A tyrosine flanked by phenylalanines and positively charged side chains marks the helical site on this target, a DUF7768 domain-containing protein.

Target sequence: MSEATLAIAKLRTNKPNPNYRPLIFVVAPFTEVVKKDPVIVHKVQSYCRFVYQHGGIPICPQLYLPQFINLHHSQEFQVATFINIVLLTKCAEAWSFGKPTHDMCYFIRFAKRKNKNIRYFNNEMEAN

Starting minibinder: MSKAKKMLEAWRKRVKENGNEYAEDFVDFLEIMVEDFEESSDKDDKDEERYLESFIKSAAERY

Predicted starting complex, target first:
């Protein structure tokens, strides 16, 4: 049984609805997604699909905030950062994919400081 | 203690007294950024220091 399957099963413990889906924050390369590198954007989308396929609700603001927030404007970037923090705090846990980049490390350190469980997968979505 | 760190601690104290939801989480996140800068080989970079101070000031005025 995969690490992802076991993680979702554990999060469903004591939930009466068999269709319950925990919120999973997707930690992935933010700077590269903001630059809209199509290889990286596609890969992050596949991480979200991986969460979905294993029974979670993928929360990945890096994929959708750039559609309506100008991340090159400092005040809007600050609000986007705040949105990411709030959404991470509301998730049941965080799943990190690929080798952590510098910006990913900020979110990983923040999640650890808040005692939020983090699970690590490589860029092929295999548990580390 | 750096100016950025002093600003963070003043903001944290105000947030604790006022009970703003999620504002303390934002303080914690910015503290991680400041700690990372202070631990880096670039800790004498005045432009990055000013950027962090501006970020903290602007965030503290809103949250």
């Amino acid at each position: 049984m995969s690490e992802a399957t076991l993680a979702i099963a554990k999060l469903r413990t004591n939930k009466p609805n068999p269709n319950y889906r925990p919120l999973i924050f997707v930690v992935a390369p933010f700077t590269e997604v903001v630059k809209k590198d199509p290889v990286i954007v596609h890969k992050v989308q596949s991480y979200c699909r991986f969460v979905y396929q294993h029974g979670g609700i993928p929360i990945c603001p890096q994929l959708y905030l750039p559609q309506f927030i100008n991340l090159h404007h400092s005040q809007e970037f600050q609000v986007a950062t705040f949105i990411n923090i709030v959404l991470l705090t509301k998730c049941a846990e965080a799943w990190s994919f690929g080798k952590p980049t510098h910006d990913m490390c900020y979110f990983i350190r923040f999640a650890k400081r808040k005692n939020k469980n983090i699970r690590y997968f490589n860029n092929e979505m295999e548990a580390n | 203690m750096s100016k950025a760190k002093k600003m963070l601690e003043a903001w944290r104290k105000r947030v604790k007294e006022n009970g703003n939801e999620y504002a303390e989480d934002f303080v914690d996140f910015l503290e991680i950024m400041v700690e990372d800068f202070e631990e880096s080989s670039d800790k004498d970079d005045k432009d990055e220091e000013r950027y962090l101070e501006s970020f903290i000031k602007s965030a503290a005025e809103r949250y």

The binder lays its second helix across this tyrosine, Tyr106, while its third helix meets the target's Gln78. The binder has 63 residues, so every higher number below belongs to the target. All structures and changes in binding are computed predictions, not observations. Each step is compared with the parent sequence, the best design so far.

## Step 1: Positions 25 and 42

Asp25 touches Phe110 and forms a salt bridge with Lys114, while loop residue Asp42 has no steady target contact. What do Asp25→His and Asp42→Gly do?

The variant ranks higher and becomes the parent sequence. His25 hydrogen-bonds to Lys114 and reaches Thr89. Its polar ring may suit this spot, though the glycine could also contribute.

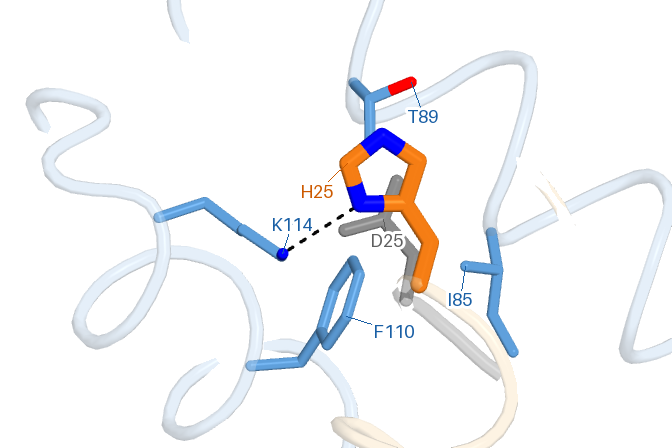
Asp25→His, with the old side chain gray, the new one orange, and target residues including Thr89 and Lys114 blue. Each close-up shows one of several predicted models, with close polar atoms joined by dashes; the text follows the consensus of the predictions, so the two can differ.

## Step 2: Positions 22 and 25

Tyr22 lies against Phe82 and Val86 and hydrogen-bonds to Lys90, as His25 does to Lys114. How do Tyr22→Phe and His25→Phe fare?

They rank far lower and are dropped. Both rings still touch the target, but neither can form those hydrogen bonds, which may explain the fall.

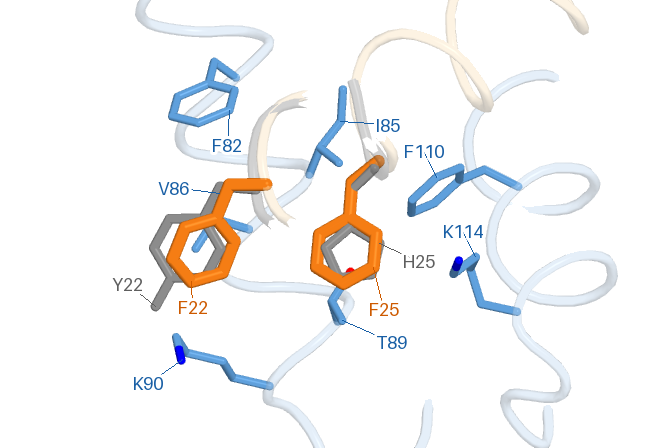
Tyr22→Phe and His25→Phe, with target Phe82, Lys90 and Lys114.

## Step 3: Positions 25 and 63

His25 touches Thr89 and Lys114, and Tyr63 rests on Phe82. What follows from His25→Asp with Tyr63→Phe?

The design ranks lower, so the parent sequence stays. Asp25 recovers its salt bridge but leaves Thr89, while Phe63 adds Val79. This fits a preference for histidine at 25 without isolating it.

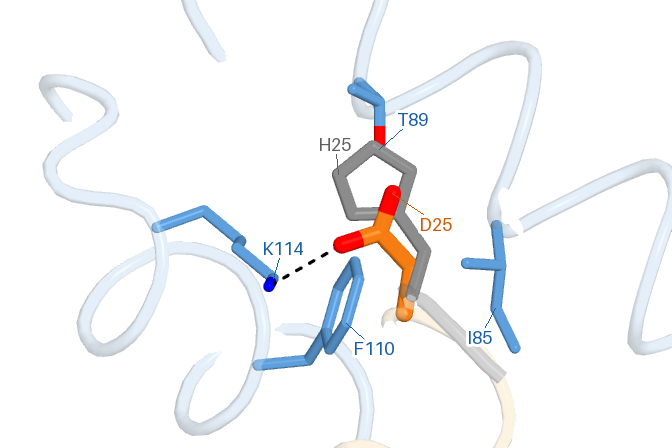
His25→Asp beside target Thr89, Phe110 and Lys114.

## Step 4: Positions 23 and 55

What about Ala23→Lys and Phe55→Leu, where the alanine grazes Phe82 and the phenylalanine leans on Gln78?

This pair ranks lower and is discarded. Lys23 finds no steady partner, and Leu55 still meets Gln78. The contacts offer no clear explanation.

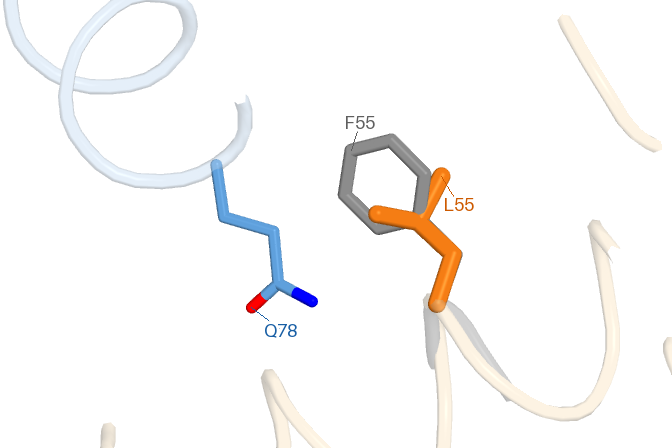
Phe55→Leu beside target Gln78.

## Step 5: Positions 33 and 58

Met33 touches Tyr106, and Ser58 hydrogen-bonds to Gln78. Where do Met33→Lys and Ser58→Leu leave the design?

It ranks lower, and neither is kept. Lys33 still touches Tyr106, but Leu58 only brushes Gln75 and Gln78. Losing the serine's hydrogen bond with little packing in return may be the cost.

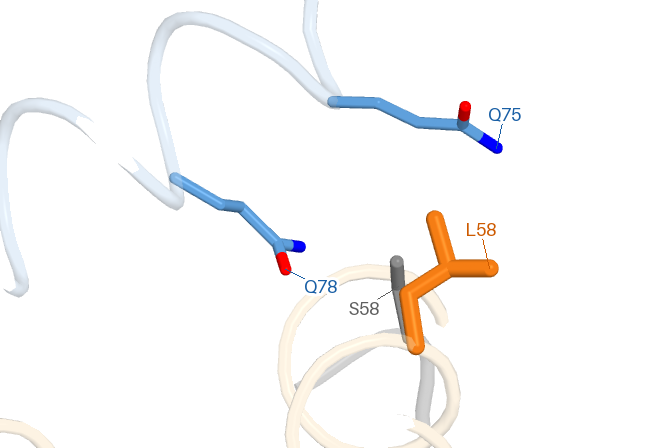
Ser58→Leu with target Gln75 and Gln78.

## Step 6: Positions 22 and 36

Tyr22 contacts Phe82, Val86 and Lys90, while Asp36 hydrogen-bonds to Tyr106 and pairs with Arg109. What happens with Tyr22→Val and Asp36→Leu?

The result ranks far lower and is set aside. The binder cannot be placed reliably, so its new contacts are unknown. Leucine's inability to replace aspartate's polar bonds is one possible cause.

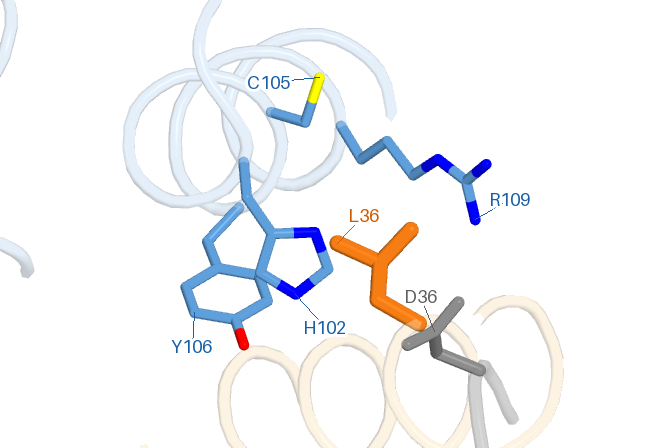
Asp36→Leu with target His102, Tyr106 and Arg109.

## Step 7: Positions 33 and 63

With Met33 against Tyr106 and Tyr63 against Phe82, what comes of Met33→Lys and Tyr63→Ile?

The design ranks higher, and both substitutions carry forward. Each keeps its partner, with isoleucine perhaps fitting Phe82 more neatly. Since Lys33 also appears in step 5, the different outcomes point to positions 58 and 63.

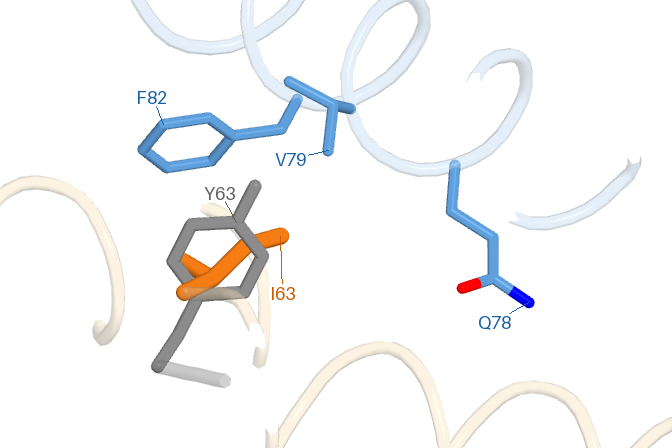
Tyr63→Ile near target Gln78, Val79 and Phe82.

## Step 8: Positions 28 and 62

Asp28 forms a salt bridge with Lys114, and Arg62 hydrogen-bonds to Gln75. How do Asp28→His and Arg62→Ser compare?

They rank lower, leaving the parent sequence unchanged. His28 hydrogen-bonds to Lys114, and Ser62 only skims Gln75 and Val79. Either the lost charge pair or serine's shorter reach could be responsible.

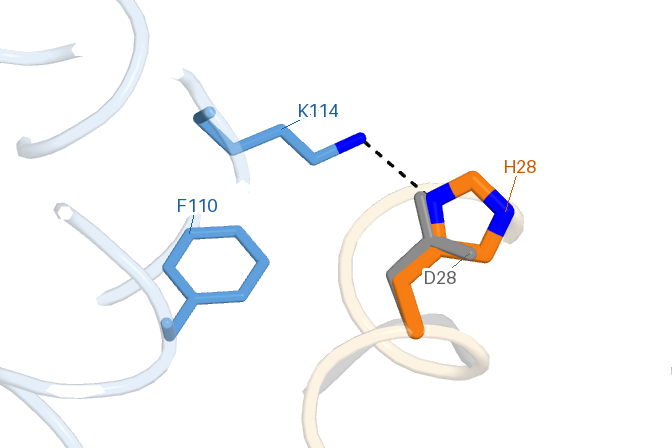
Asp28→His beside target Phe110 and Lys114.

## Step 9: Positions 22 and 55

Tyr22 spans Phe82, Val86 and Lys90, while Phe55 touches Phe77 and Gln78. What is the effect of Tyr22→Asn and Phe55→Glu?

Ranking higher, this becomes the new parent sequence. Asn22 retains Phe82 and Val86, Glu55 makes a backbone hydrogen bond to Gln78, and the binder's Phe26 now also reaches Gln78. The binder may settle more favorably, though neither substitution can take sole credit.

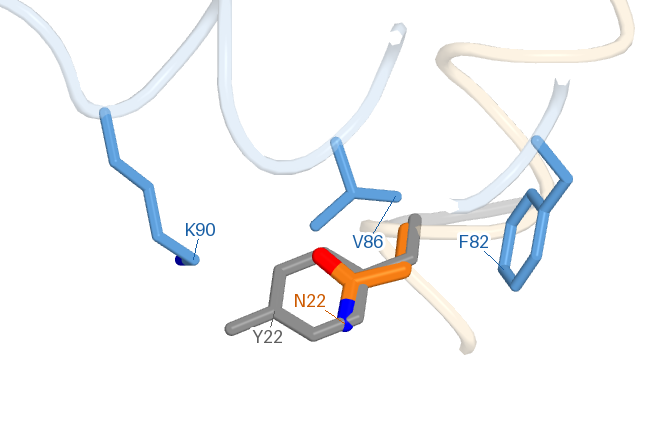
Tyr22→Asn with target Phe82, Val86 and Lys90.

## Step 10: Positions 23 and 33

Ala23 hardly reaches Phe82, and Lys33 lies along Tyr106. What do Ala23→Trp and Lys33→Phe bring?

The variant ranks far lower and is dropped. The new rings meet those same partners, but the binder's Phe26 loses Ile85 and its Ile63 loses Phe82. The added bulk may displace existing packing.

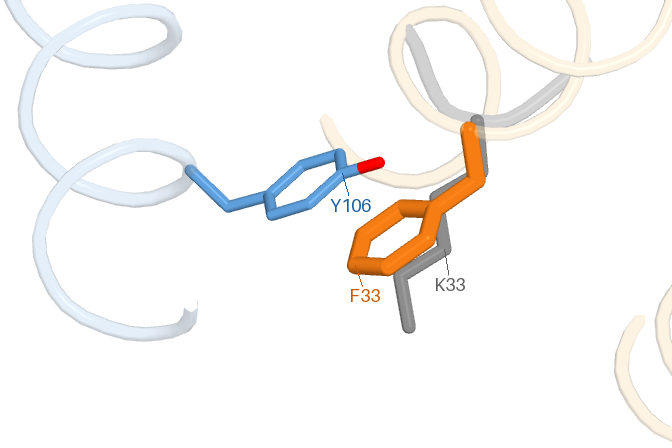
Lys33→Phe beside target Tyr106.

## Step 11: Positions 35 and 36

Glu35 pairs with Arg113, and Asp36 with Arg109 and Tyr106. How does the design respond to Glu35→Trp and Asp36→Leu?

It ranks far lower, and the parent sequence stands. No dependable arrangement of the complex emerges, plausibly because two target arginines lose acidic partners at once.

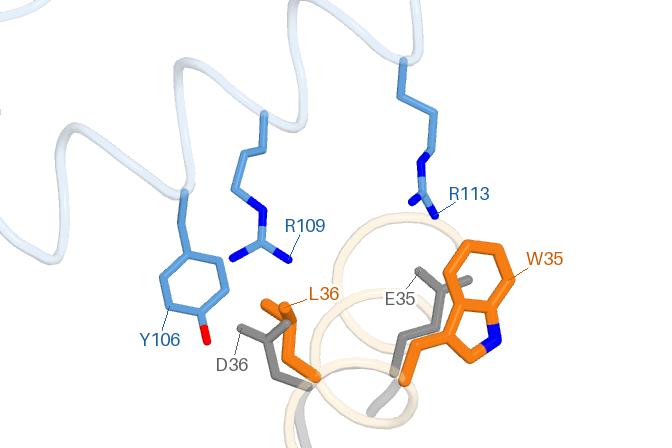
Glu35→Trp and Asp36→Leu overlaid on the parent's pose, with target Tyr106, Arg109 and Arg113.

## Step 12: Positions 31 and 44

Glu31 forms a salt bridge with Arg113, while loop residue Asp44 has no lasting target contact. Do Glu31→Asp and Asp44→Glu matter?

The ranking is about the same, and neither is adopted. The shorter Asp31 scarcely reaches Arg113 and Glu44 stays unengaged, suggesting this salt bridge is dispensable.

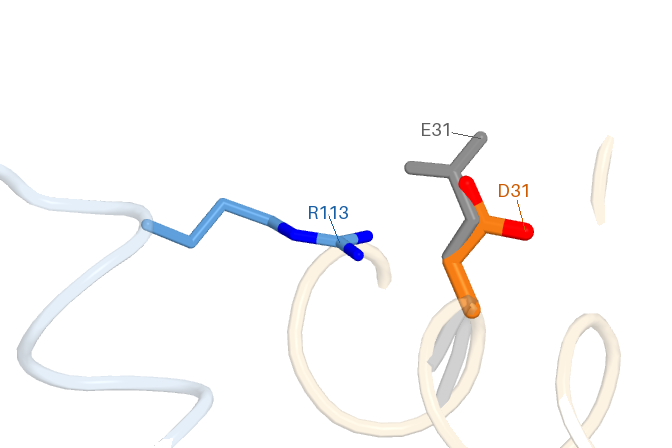
Glu31→Asp beside target Arg113.

## Step 13: Positions 7 and 58

Met7, in the first helix, lacks a steady target partner, whereas Ser58 hydrogen-bonds to Gln78. What about Met7→Lys with Ser58→Phe?

The variant ranks roughly level with the parent sequence, which stays. Lys7 remains unengaged, and Phe58 rests against Gln75 and Gln78. Its packing may repay the lost hydrogen bond where leucine's light contact does not.

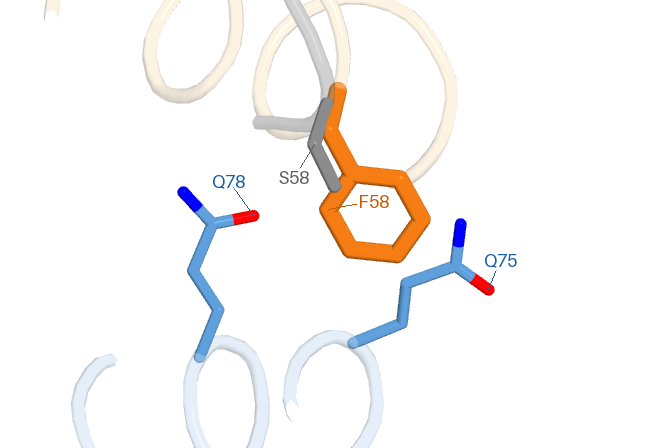
Ser58→Phe with target Gln75 and Gln78.

## Step 14: Positions 26 and 62

Phe26 nestles among Gln78, Thr81, Phe82 and Ile85, and Arg62 touches Gln75. Where do Phe26→Asn and Arg62→Met rank?

Far lower, so both are discarded. Asn26 keeps only Phe82, Met62 meets Gln75 and Val79, and the binder's Ser58 and Ala59 lose their hydrogen bonds to Gln78. A small polar side chain probably leaves this largely nonpolar patch underfilled.

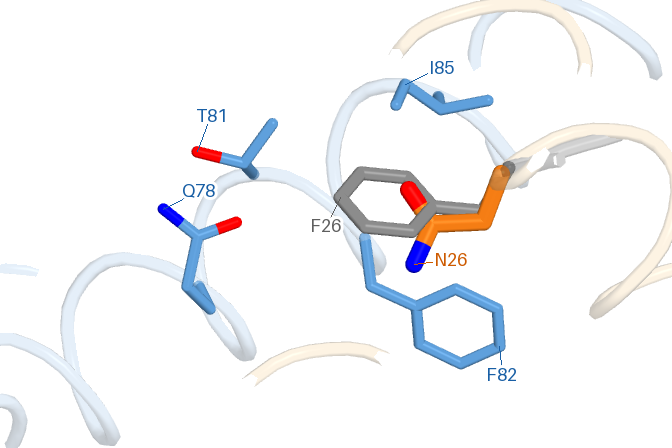
Phe26→Asn among target Gln78, Thr81, Phe82 and Ile85.

## Step 15: Positions 28 and 36

Asp28 pairs with Lys114, and Asp36 engages Tyr106 and Arg109. What results from Asp28→Pro and Asp36→Pro?

The design ranks far lower and is not kept. Its placement on the target is uncertain. Proline lacks both the charge and a backbone amide hydrogen, so it likely distorts the second helix as well as removing salt bridges.

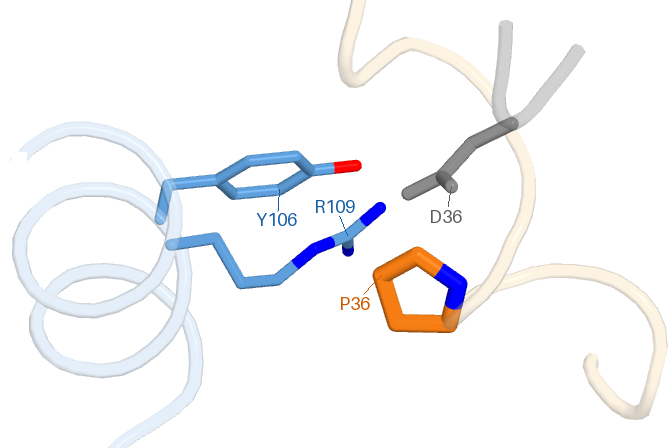
Asp36→Pro overlaid on the parent's pose, with target Tyr106 and Arg109.

## Step 16: Positions 22 and 36

Asn22 touches Phe82 and Val86, while Asp36 bonds with Tyr106 and Arg109. How do Asn22→Phe and Asp36→Leu fare together?

They rank lower and are left behind. Phe22 adds contact with Lys90, and Leu36 lies against Tyr106 and Arg109. Nonpolar contact seems a poor replacement for aspartate's bonds.

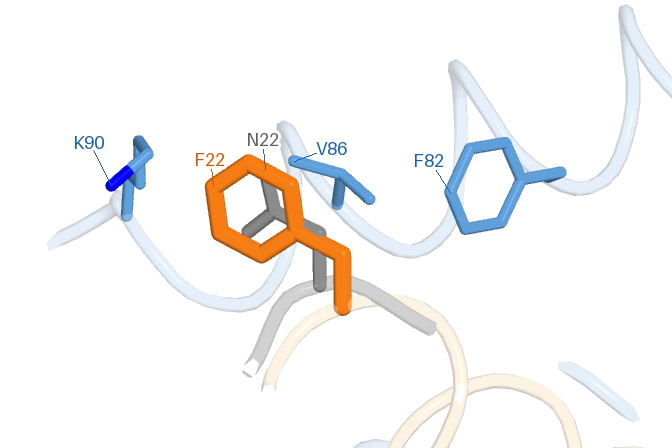
Asn22→Phe with target Phe82, Val86 and Lys90.

## Step 17: Positions 29 and 36

Phe29 sits among Thr81, Ile85, Tyr106 and Phe110, and Asp36 holds Tyr106 and Arg109. What do Phe29→Ser and Asp36→Ala do?

The pair ranks far lower and is dropped. Ser29 keeps Ile85 and Phe110 and hydrogen-bonds to Tyr106, while Ala36 only grazes Arg109. The new bonds apparently cannot offset losing both ring and charge.

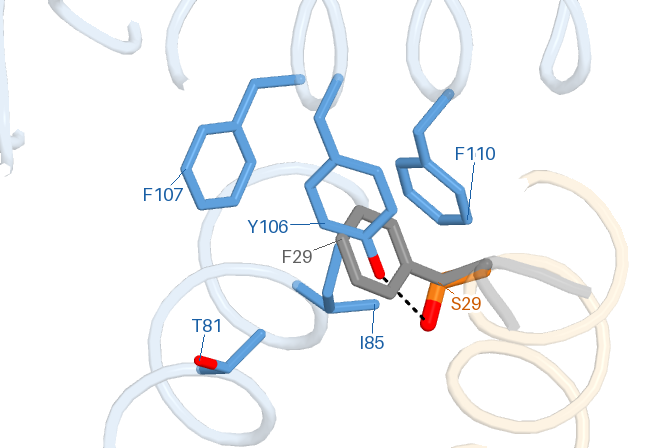
Phe29→Ser among target Thr81, Ile85, Tyr106 and Phe110.

## What the predictions favor

The best design comes from step 9 and ranks far higher than the start. It carries Tyr22→Asn, Asp25→His, Met33→Lys, Asp42→Gly, Phe55→Glu and Tyr63→Ile.

Final sequence: MSKAKKMLEAWRKRVKENGNENAEHFVDFLEIKVEDFEESSGKDDKDEERYLESEIKSAAERI

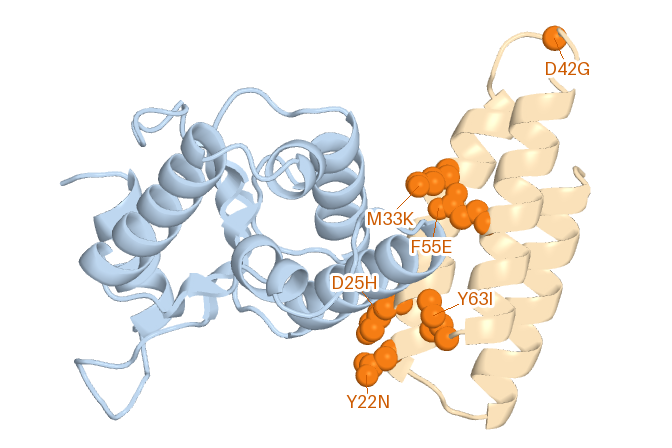
The final complex, with the target pale blue, the binder pale orange and substituted side chains as orange spheres.

The predictions favor a helix with a nonpolar center and polar edges. The binder's aromatic Phe26 and Phe29 cover the target around Phe82, Ile85 and Tyr106, with Ile32 alongside. Acids at 28 and 36 meet Lys114 and Arg109, and every variant lacking Asp36 ranks lower or far lower. Because substitutions come in pairs, these individual preferences remain inferences.

Around that center, the favored combination has polar Asn22 and His25, Lys33 along Tyr106, Glu55 near Gln78, and nonpolar Ile63 on Phe82. Position 31 appears to tolerate a shorter acid, and 58 either serine or phenylalanine. For predicted binding, avoid shrinking the central phenylalanines, removing the acids at 28 and 36, crowding 23 and 33 with large rings together, or putting proline in the contact helix.